A site built mostly from helices poses a chemical problem: its backbone hydrogen bonds are largely spoken for, so a binder must recognize side chains, burying greasy ones without stranding charged neighbors away from water. Here the target was a DUF1318 domain-containing protein from a Nitrospirota bacterium, and the binder was a nanobody.

Target sequence: MGGRLEEIDRLRDSGVVGEGNNGLLLNRSNSLSEEERKLIQNENEDRKIVMKGMAKAIVKINGLPDNESNIKQVMPQAIKQFVSVKREKAKSGWWIQDDDGKWYKK

Starting nanobody: QVQLQQSGGGLVQAGGSLRLSCAASGRTGYILADGWFRQAPGKEREFVGGIIRVDGRTTYADSVRGRFTISRDDAKATVYLQMNSLKPEDTAVYYCATFFVIDFTTRISFEKIWGQGTQVTVSS

Predicted structure:
Amino acid sequence: MGGRLEEIDRLRDSGVVGEGNNGLLLNRSNSLSEEERKLIQNENEDRKIVMKGMAKAIVKINGLPDNESNIKQVMPQAIKQFVSVKREKAKSGWWIQDDDGKWYKK
Amino acid sequence: QVQLQQSGGGLVQAGGSLRLSCAASGRTGYILADGWFRQAPGKEREFVGGIIRVDGRTTYADSVRGRFTISRDDAKATVYLQMNSLKPEDTAVYYCATFFVIDFTTRISFEKIWGQGTQVTVSS
Repeated sequence: MGGRLEEIDRLRDSGVVGEGNNGLLLNRSNSLSEEERKLIQNENEDRKIVMKGMAKAIVKINGLPDNESNIKQVMPQAIKQFVSVKREKAKSGWWIQDDDGKWYKK
Repeated sequence: QVQLQQSGGGLVQAGGSLRLSCAASGRTGYILADGWFRQAPGKEREFVGGIIRVDGRTTYADSVRGRFTISRDDAKATVYLQMNSLKPEDTAVYYCATFFVIDFTTRISFEKIWGQGTQVTVSS
């Protein structure tokens, strides 16, 4: 029995979850167990923290005040860059959601 | 480690143009954004402009808006600052900075790297 990352990888290998265009792992099936849903939820909460951190860094280097309004304005760029990294690192056979919301197999 | 190598400064008459380059080398993480800063004698370092890596959106200080343009060549890992309609008050040492994401875990590791600086002098 693997750790959280090993179990998430199995879900990605099977296509039950995939890499969403919003930076989150998305359920592609309606058959996740309660434990699997919690696992995905925990991973997605961590991903949200990372994407917000990226937005704060963008605000700082672009000479903008570090406030919620500016962070919210650059959040789409932070998400897009996070998504780009996840698409690059995804293994062959994993499902990725394109910008139009359609799924493709890497 | 990542290093930033700057080039392109020099002496120019008011109204002239210069193009600064900032090339990244070494092992890099993922570039998040690039910025240009300047420091005139006796003044604090000030923001000039920046560019977001993922979509190329740019931001400029009011003092340079409409005169300076930032662009990027991803294949060369290089960012440029095109300076047009230069004024004597643009005289400064110009620095590029690049903000990298080293680790995409919950313990996000960011690194900001500065170039060595290049002198721009605008004569009357």

Every structure and every effect on binding below came from computation, not experiment. Numbering is sequential along each chain rather than by an antibody scheme, and CDR1 to CDR3 are the nanobody's binding loops. Each step changed the running best, initially the starting nanobody.

## Step 1: Gly50→Leu/Val101→Thr

These changes enlarged a CDR2 residue and made a CDR3 residue more polar, in a design with no reliable placement on the target. They produced weaker predicted binding. The variant could not be placed either, so no contacts explained the loss.

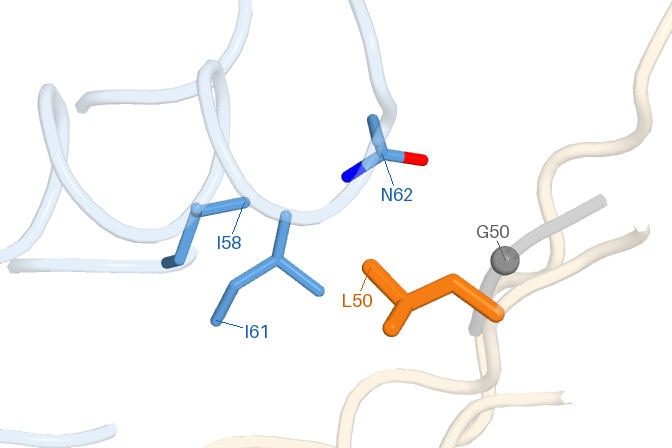
Gly50→Leu, with the old residue gray, the new one orange and target Ile58, Ile61 and Asn62 blue. Throughout, dashed lines are the polar contacts of just the one model drawn; the text follows the consensus of the predictions, so the two can differ.

## Step 2: Val54→Leu/Val101→Ile

Two valines without established contacts, in CDR2 and CDR3, each gained a carbon. The predicted hold tightened, and both changes were carried forward. A defined complex emerged, with Leu54 against target Gln77 and Lys80, and Ile101 against target Met54. Longer hydrophobic reach plausibly helped at either position or both.

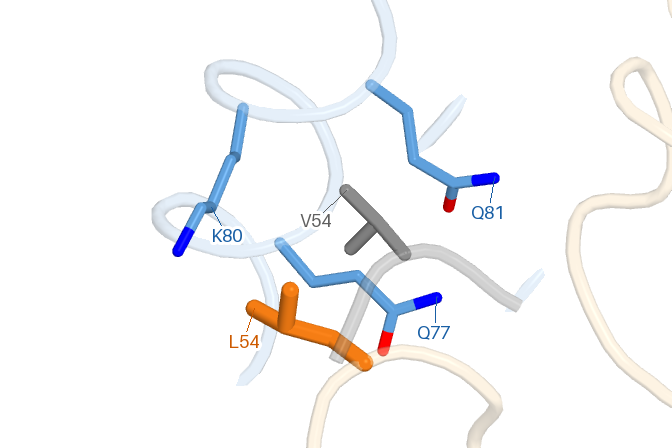
Val54→Leu beside target Gln77, Lys80 and Gln81.

## Step 3: Leu32→Ser/Phe104→Ile

In CDR1, Leu32 lay against target Met54 and Gln81, its backbone hydrogen-bonded to Gln77. In CDR3, Phe104 met target Phe82 and Val85. Grafting these changes onto the running best loosened its modelled grip. No reliable placement remained, perhaps because both replacements offered less nonpolar surface.

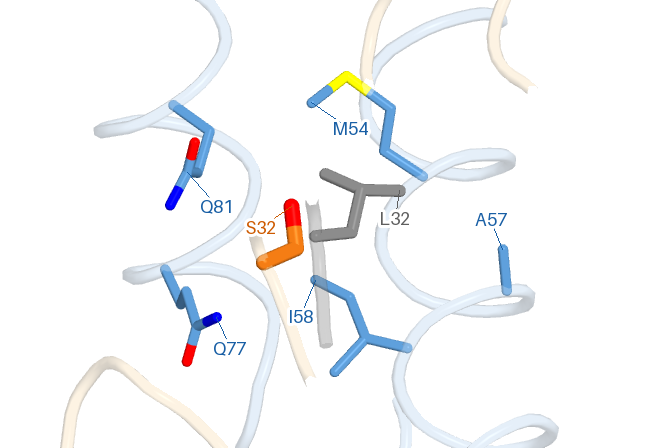
Leu32→Ser near target Met54, Gln77 and Gln81.

## Step 4: Leu32→Met/Gly35→His

Leu32 covered target Met54, while Gly35, also in CDR1, only grazed target Ile61. With these changes, the binder was predicted to grip far worse. Its position became uncertain. Histidine may have lacked room, or flexible methionine may have fitted less well than branched leucine.

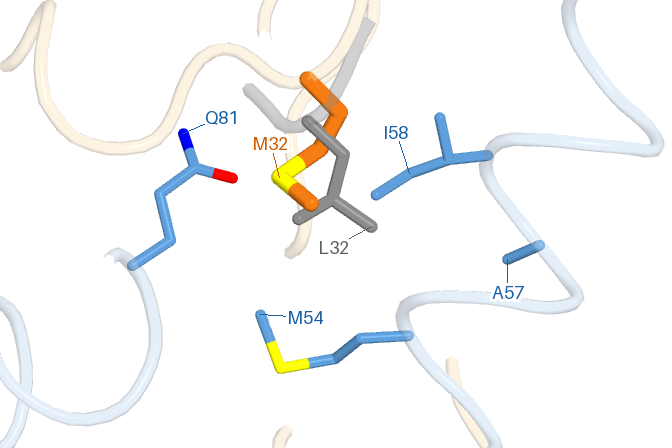
Leu32→Met near target Met54, Ile58 and Gln81.

## Step 5: Ala33→Val/Ile52→Gln

Ala33 in CDR1 brushed target Ile58, Ile61 and Asn62, and Ile52 in CDR2 rested on target Gln77. Given this pair, expected binding was greatly diminished. No dependable complex emerged, leaving crowding by valine and the loss of isoleucine's greasy surface as conjectures.

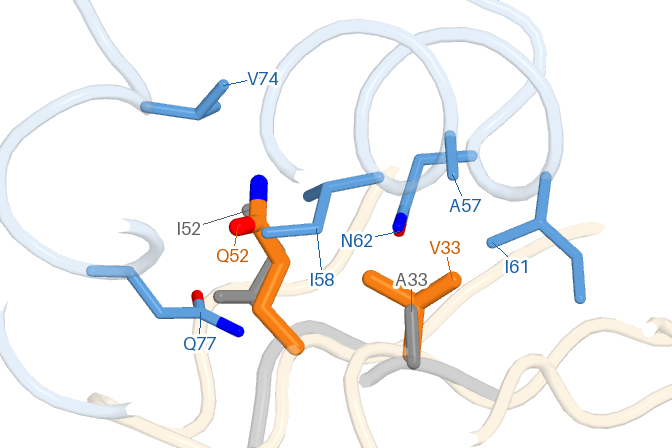
Ala33→Val/Ile52→Gln, overlaid on the earlier complex, with target Ile58, Ile61, Asn62 and Gln77.

## Step 6: Tyr30→Gly/Leu32→Met

Tyr30 in CDR1 leaned on target Val85 and Lys89, and Leu32 on target Met54 and Gln81. The prediction for this variant was much poorer binding. It had no settled placement. Losing the ring could have cost packing, though methionine again shared the suspicion.

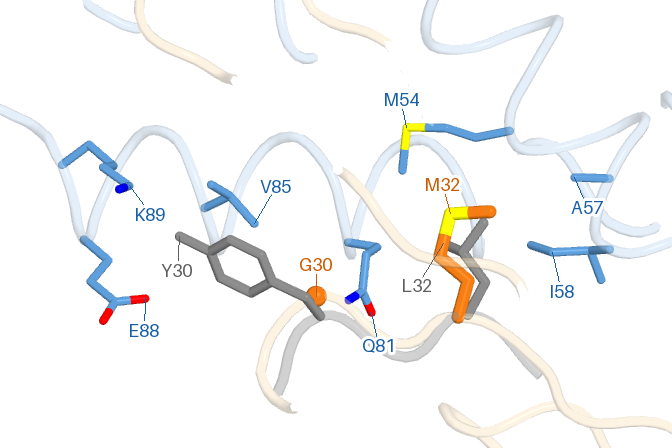
Tyr30→Gly/Leu32→Met with target Met54, Gln81, Val85 and Lys89.

## Step 7: Gly35→Pro/Phe110→Pro

Gly35 skirted target Ile61, while Phe110 in CDR3 covered target Gly53 and Met54. The two prolines produced far weaker predicted binding. Contacts could no longer be assigned. Proline restricts the backbone and lacks an amide hydrogen, so loop distortion may have compounded the loss of the aromatic ring.

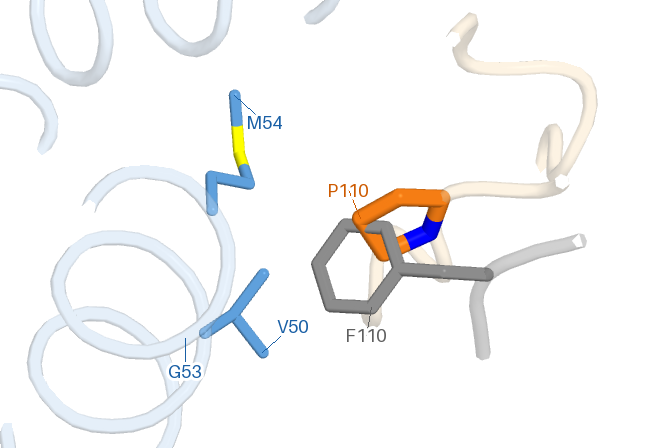
Phe110→Pro beside target Val50, Gly53 and Met54.

## Step 8: Gly35→Met/Ile52→Tyr

Gly35 sat at the edge of target Ile61, and Ile52 against target Gln77. With both enlarged, the modelled hold loosened sharply. The binder lost its defined position. Every replacement of Gly35 had fared badly, suggesting limited room, although none was tested alone.

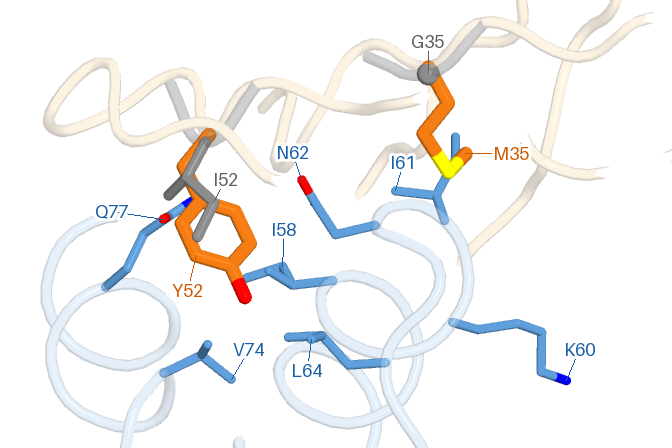
Gly35→Met/Ile52→Tyr, overlaid on the earlier complex, with target Ile61, Asn62 and Gln77.

## Step 9: Thr106→Gly/Arg107→Tyr/Phe110→Tyr

Within CDR3, Thr106 and Arg107 had no lasting contacts, while Phe110 lay over target Gly53 and Met54. Adding these changes greatly improved the predicted grip, and all three joined the running best.

The Gly106 backbone hydrogen-bonded to target Lys86, and Tyr107 met target Leu5. Tyr110 kept the old packing, reached target Ala57 and hydrogen-bonded to the backbone of target Gly53. Elsewhere, Ile52 gained target Asn62 and Ile101 gained target Gln81. Glycine's freedom may have let the loop settle, but the credit belonged to the set.

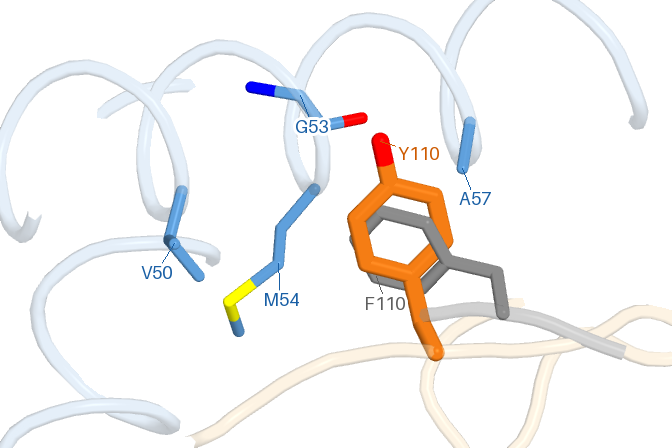
Phe110→Tyr beside target Gly53, Met54 and Ala57.

## Step 10: Phe99→Ala/Asp103→Glu

In CDR3, Phe99 contacted target Ala57 and Ile61, while Asp103 touched target Val85 and formed a salt bridge with Lys89. With these changes, the binder was predicted to grip better, and both were kept.

Ala99 retained only target Ala57, Glu103 preserved aspartate's contacts, and binder Lys112 now reached target Ile61. Some contacts with target Asn62 and Gln73 disappeared. Relieved crowding or a better-positioned salt bridge might have outweighed those losses.

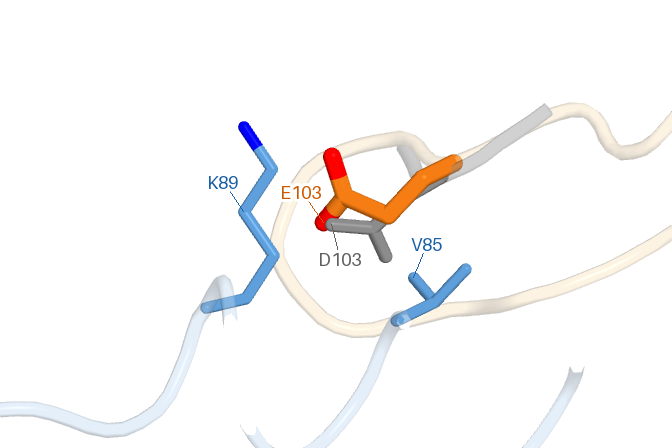
Asp103→Glu with target Val85 and Lys89.

## Step 11: Tyr30→Phe/Leu54→Ile

Tyr30 now rested on target Val85 and hydrogen-bonded to Glu88, while Leu54 met target Gln77, Lys80 and Gln81. Given these conservative changes, expected binding fell steeply. Ile54 kept the same partners and Phe30 still packed, but the hydrogen bond vanished, as did Ala99's contact with target Ala57. The missing hydroxyl was a plausible, unisolated cause.

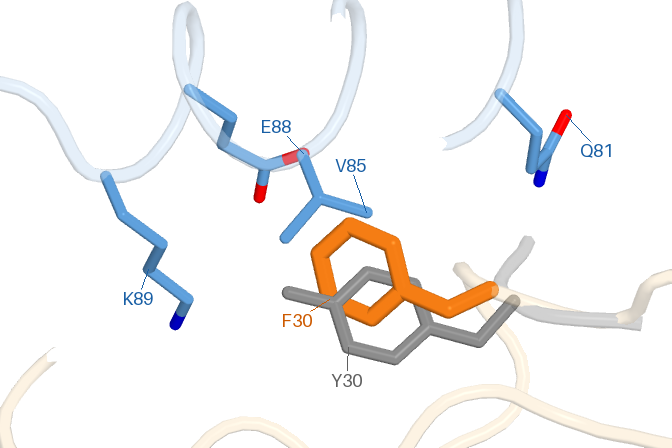
Tyr30→Phe near target Val85, Glu88 and Lys89.

## Step 12: Ala33→Leu/Ile51→Asp

Ala33 nestled against target Ile58 and Ile61, and the backbone of Ile51 in CDR2 hydrogen-bonded to target Asn62. This variant was computed to bind far worse. It could not be placed reliably. Leucine, like valine earlier, may have been too large, or aspartate's charge may have unsettled CDR2.

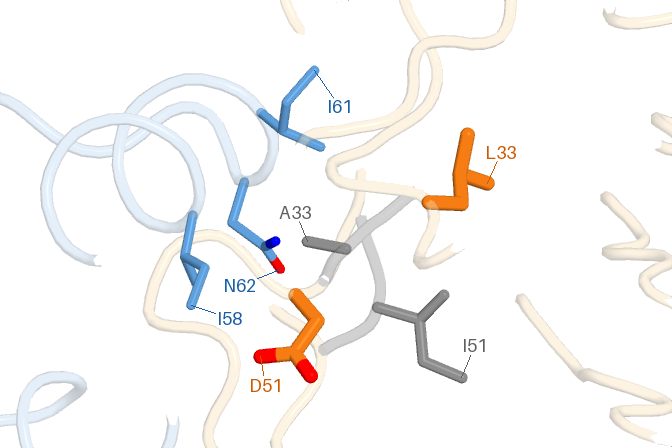
Ala33→Leu/Ile51→Asp, overlaid on the earlier complex, with target Ile58, Ile61 and Asn62.

## Step 13: Leu32→His/Thr98→Leu/Thr105→Phe

Leu32 sat among target Met54, Ile58 and Gln81. In CDR3, Thr98 grazed target Ile61 and Thr105 target Leu5. The changes produced much weaker predicted binding. No clear arrangement survived. Polar histidine may have suited the greasy patch poorly, though added CDR3 bulk was another candidate.

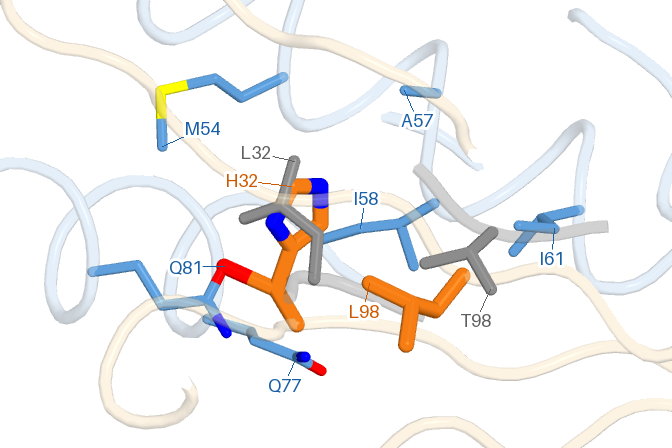
Leu32→His/Thr98→Leu with target Met54, Ile58, Ile61 and Gln81.

## Step 14: Arg57→Tyr/Thr105→Val

Arg57 in CDR2 lightly touched target Asn62, Gln73, Val74 and Gln77, and Thr105 brushed target Leu5. With these changes, the predicted hold loosened. Tyr57 grazed only target Asn62 and Val105 had no lasting partner, although Ile52 regained target Asn62. Such marginal contacts did not clearly explain the result.

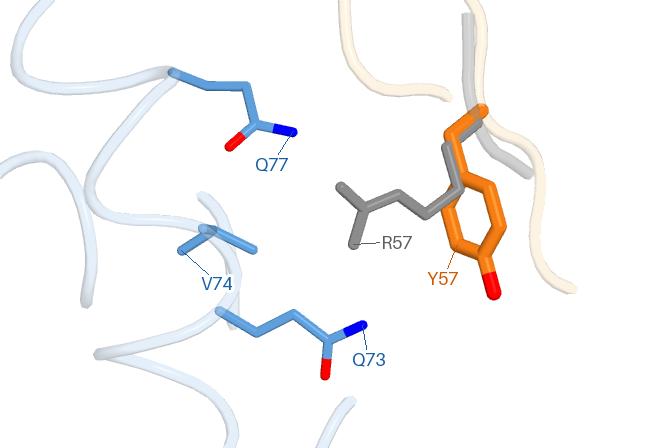
Arg57→Tyr near target Gln73, Val74 and Gln77.

## Step 15: Ile31→Val/Arg57→Gln/Tyr110→Arg

The backbone of Ile31 in CDR1 hydrogen-bonded to target Gln81, Arg57 made glancing contacts, and Tyr110 covered target Gly53, Met54 and Ala57. Grafting in this trio greatly loosened the modelled grip. Val31 lost the hydrogen bond, Arg110 lost target Ala57, and binder Leu32 and Ala33 left target Ile58. Charged arginine was probably a poor substitute for a ring on this nonpolar surface.

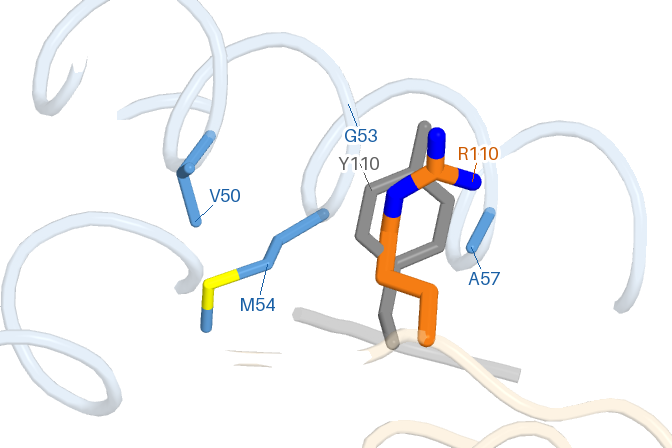
Tyr110→Arg beside target Gly53, Met54 and Ala57.

## Step 16: Arg27→Trp/Gly106→Thr

Arg27 in CDR1 sat near the like charge of target Lys89, and Gly106 made its backbone bond to target Lys86. With these changes, the binder was expected to grip far worse. Trp27 found no stable partner. Thr106 met target Leu5 but lost the bond, while Tyr107 left Leu5, and binder Ile101 and Glu103 left target Val85. A shifted CDR3 may have outweighed any relief of repulsion.

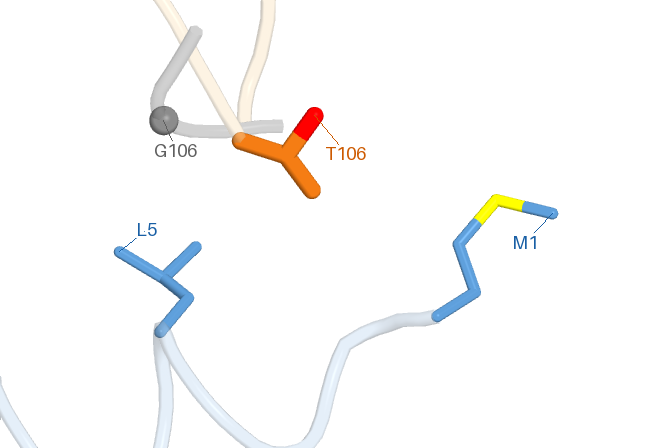
Gly106→Thr, with the old binder overlaid on the new complex, near target Met1 and Leu5.

## Step 17: Gly50→Pro/Tyr110→Phe

Gly50 skimmed target Ile61 and Asn62, and Tyr110 spanned target Gly53, Met54 and Ala57. Given this pair, expected binding was greatly diminished. Phe110 kept those partners, but Pro50 grazed only Asn62, framework Phe37 lost target Ile61, and Ile52 lost target Ile58. This suggested distortion by proline, without excluding a role for tyrosine's hydroxyl.

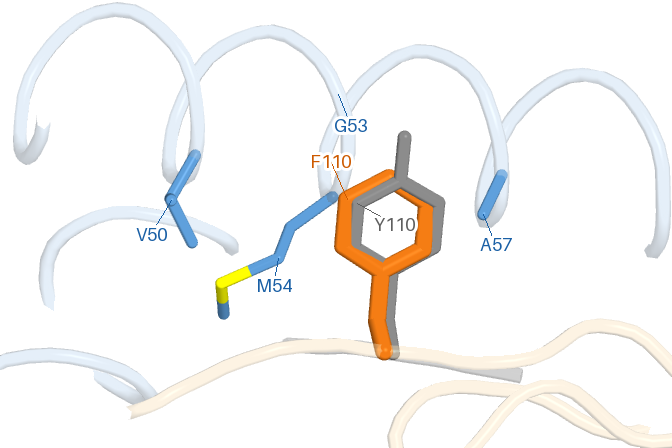
Tyr110→Phe beside target Gly53, Met54 and Ala57.

## Step 18: Tyr30→Arg/Leu32→Tyr/Asp55→Glu

Tyr30 hydrogen-bonded to target Glu88, Leu32 met target Met54, Ile58 and Gln81, and Asp55 in CDR2 hydrogen-bonded to target Gln77. The forecast for this variant was far poorer binding.

Arg30 formed a salt bridge with target Glu88 and a hydrogen bond with Ser84, and Tyr32 kept leucine's partners. However, Glu55 and binder Ile31 lacked the earlier hydrogen bonds, and Ala33 left target Ile58. The new polar contacts apparently could not repay a disturbed fit.

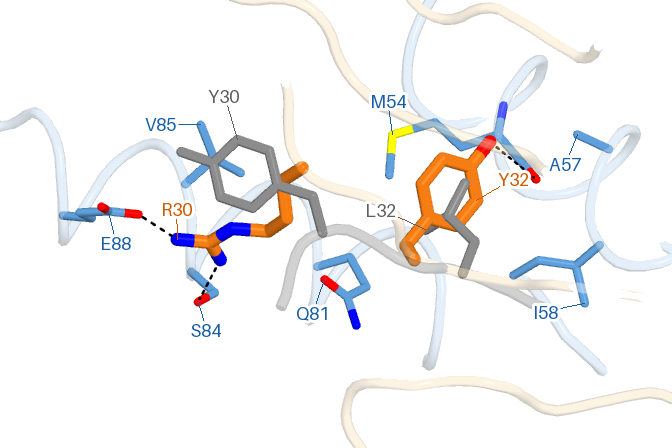
Tyr30→Arg/Leu32→Tyr with target Met54, Ile58, Ser84 and Glu88.

## Step 19: Asp34→Thr/Lys112→Ile

Asp34 in CDR1 brushed target Ile61 and Asn62, and Lys112 in CDR3 lay against target Ile61. These changes produced tighter predicted binding and were kept. Thr34 still grazed Ile61, Ile112 covered both target Ala57 and Ile61, and Tyr30 added packing against target Glu88. Removing charges beside a hydrophobic patch probably made it cheaper to bury.

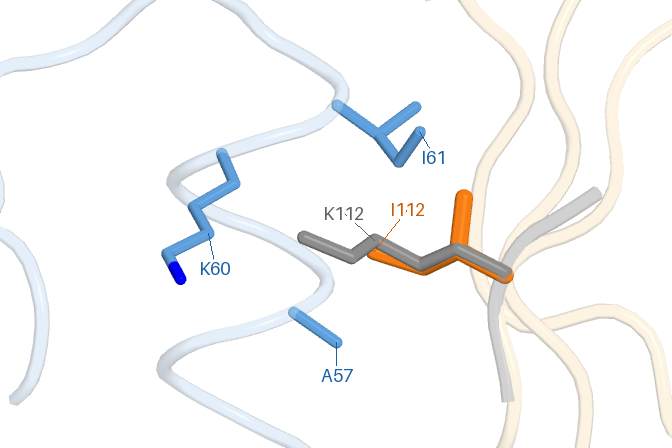
Lys112→Ile near target Ala57, Lys60 and Ile61.

## What the target wanted

The best design came from step 19 and also carried the changes of steps 2, 9 and 10. Its predicted binding far exceeded that of the start, with a confidently modelled interface.

Final nanobody: QVQLQQSGGGLVQAGGSLRLSCAASGRTGYILATGWFRQAPGKEREFVGGIIRLDGRTTYADSVRGRFTISRDDAKATVYLQMNSLKPEDTAVYYCATAFIIEFTGYISYEIIWGQGTQVTVSS

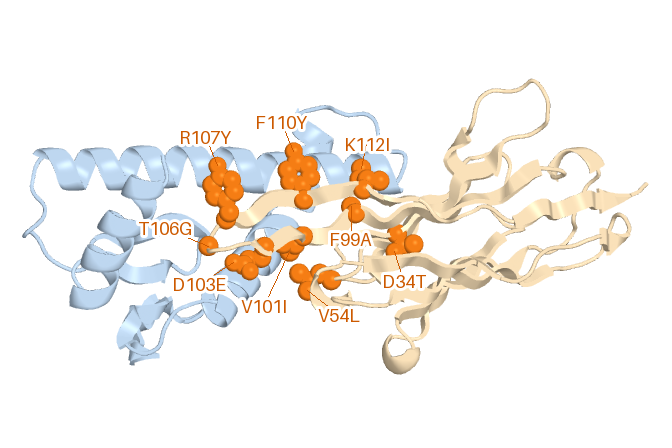
The final complex, with the target pale blue, the binder pale orange and side chains differing from the start as orange spheres.

The predictions favored close hydrophobic cover for the target helix bearing Met54, Ala57, Ile58 and Ile61. The binder supplied aliphatic Leu32, Ile52, Ile101 and Ile112, small Ala33 and Ala99, and aromatic Phe37 and Tyr110. Along the target stretch from Gln77 to Lys89, they favored packing by binder Leu54 and Ile108 alongside well-placed polar groups: Asp55 for target Gln77, Tyr30 and Arg27 for target Glu88, and acidic Glu103 for target Lys89. Backbone hydrogen bonds from binder Ile31, Ile51 and Gly106 completed the fit.

The predictions disfavored variants that replaced binder Leu32, enlarged Ala33, removed Tyr30's hydroxyl or the ring at 110, or put bulk or proline in place of the glycines at 35, 50 and 106. Because changes always came in groups, each of these preferences remained an inference.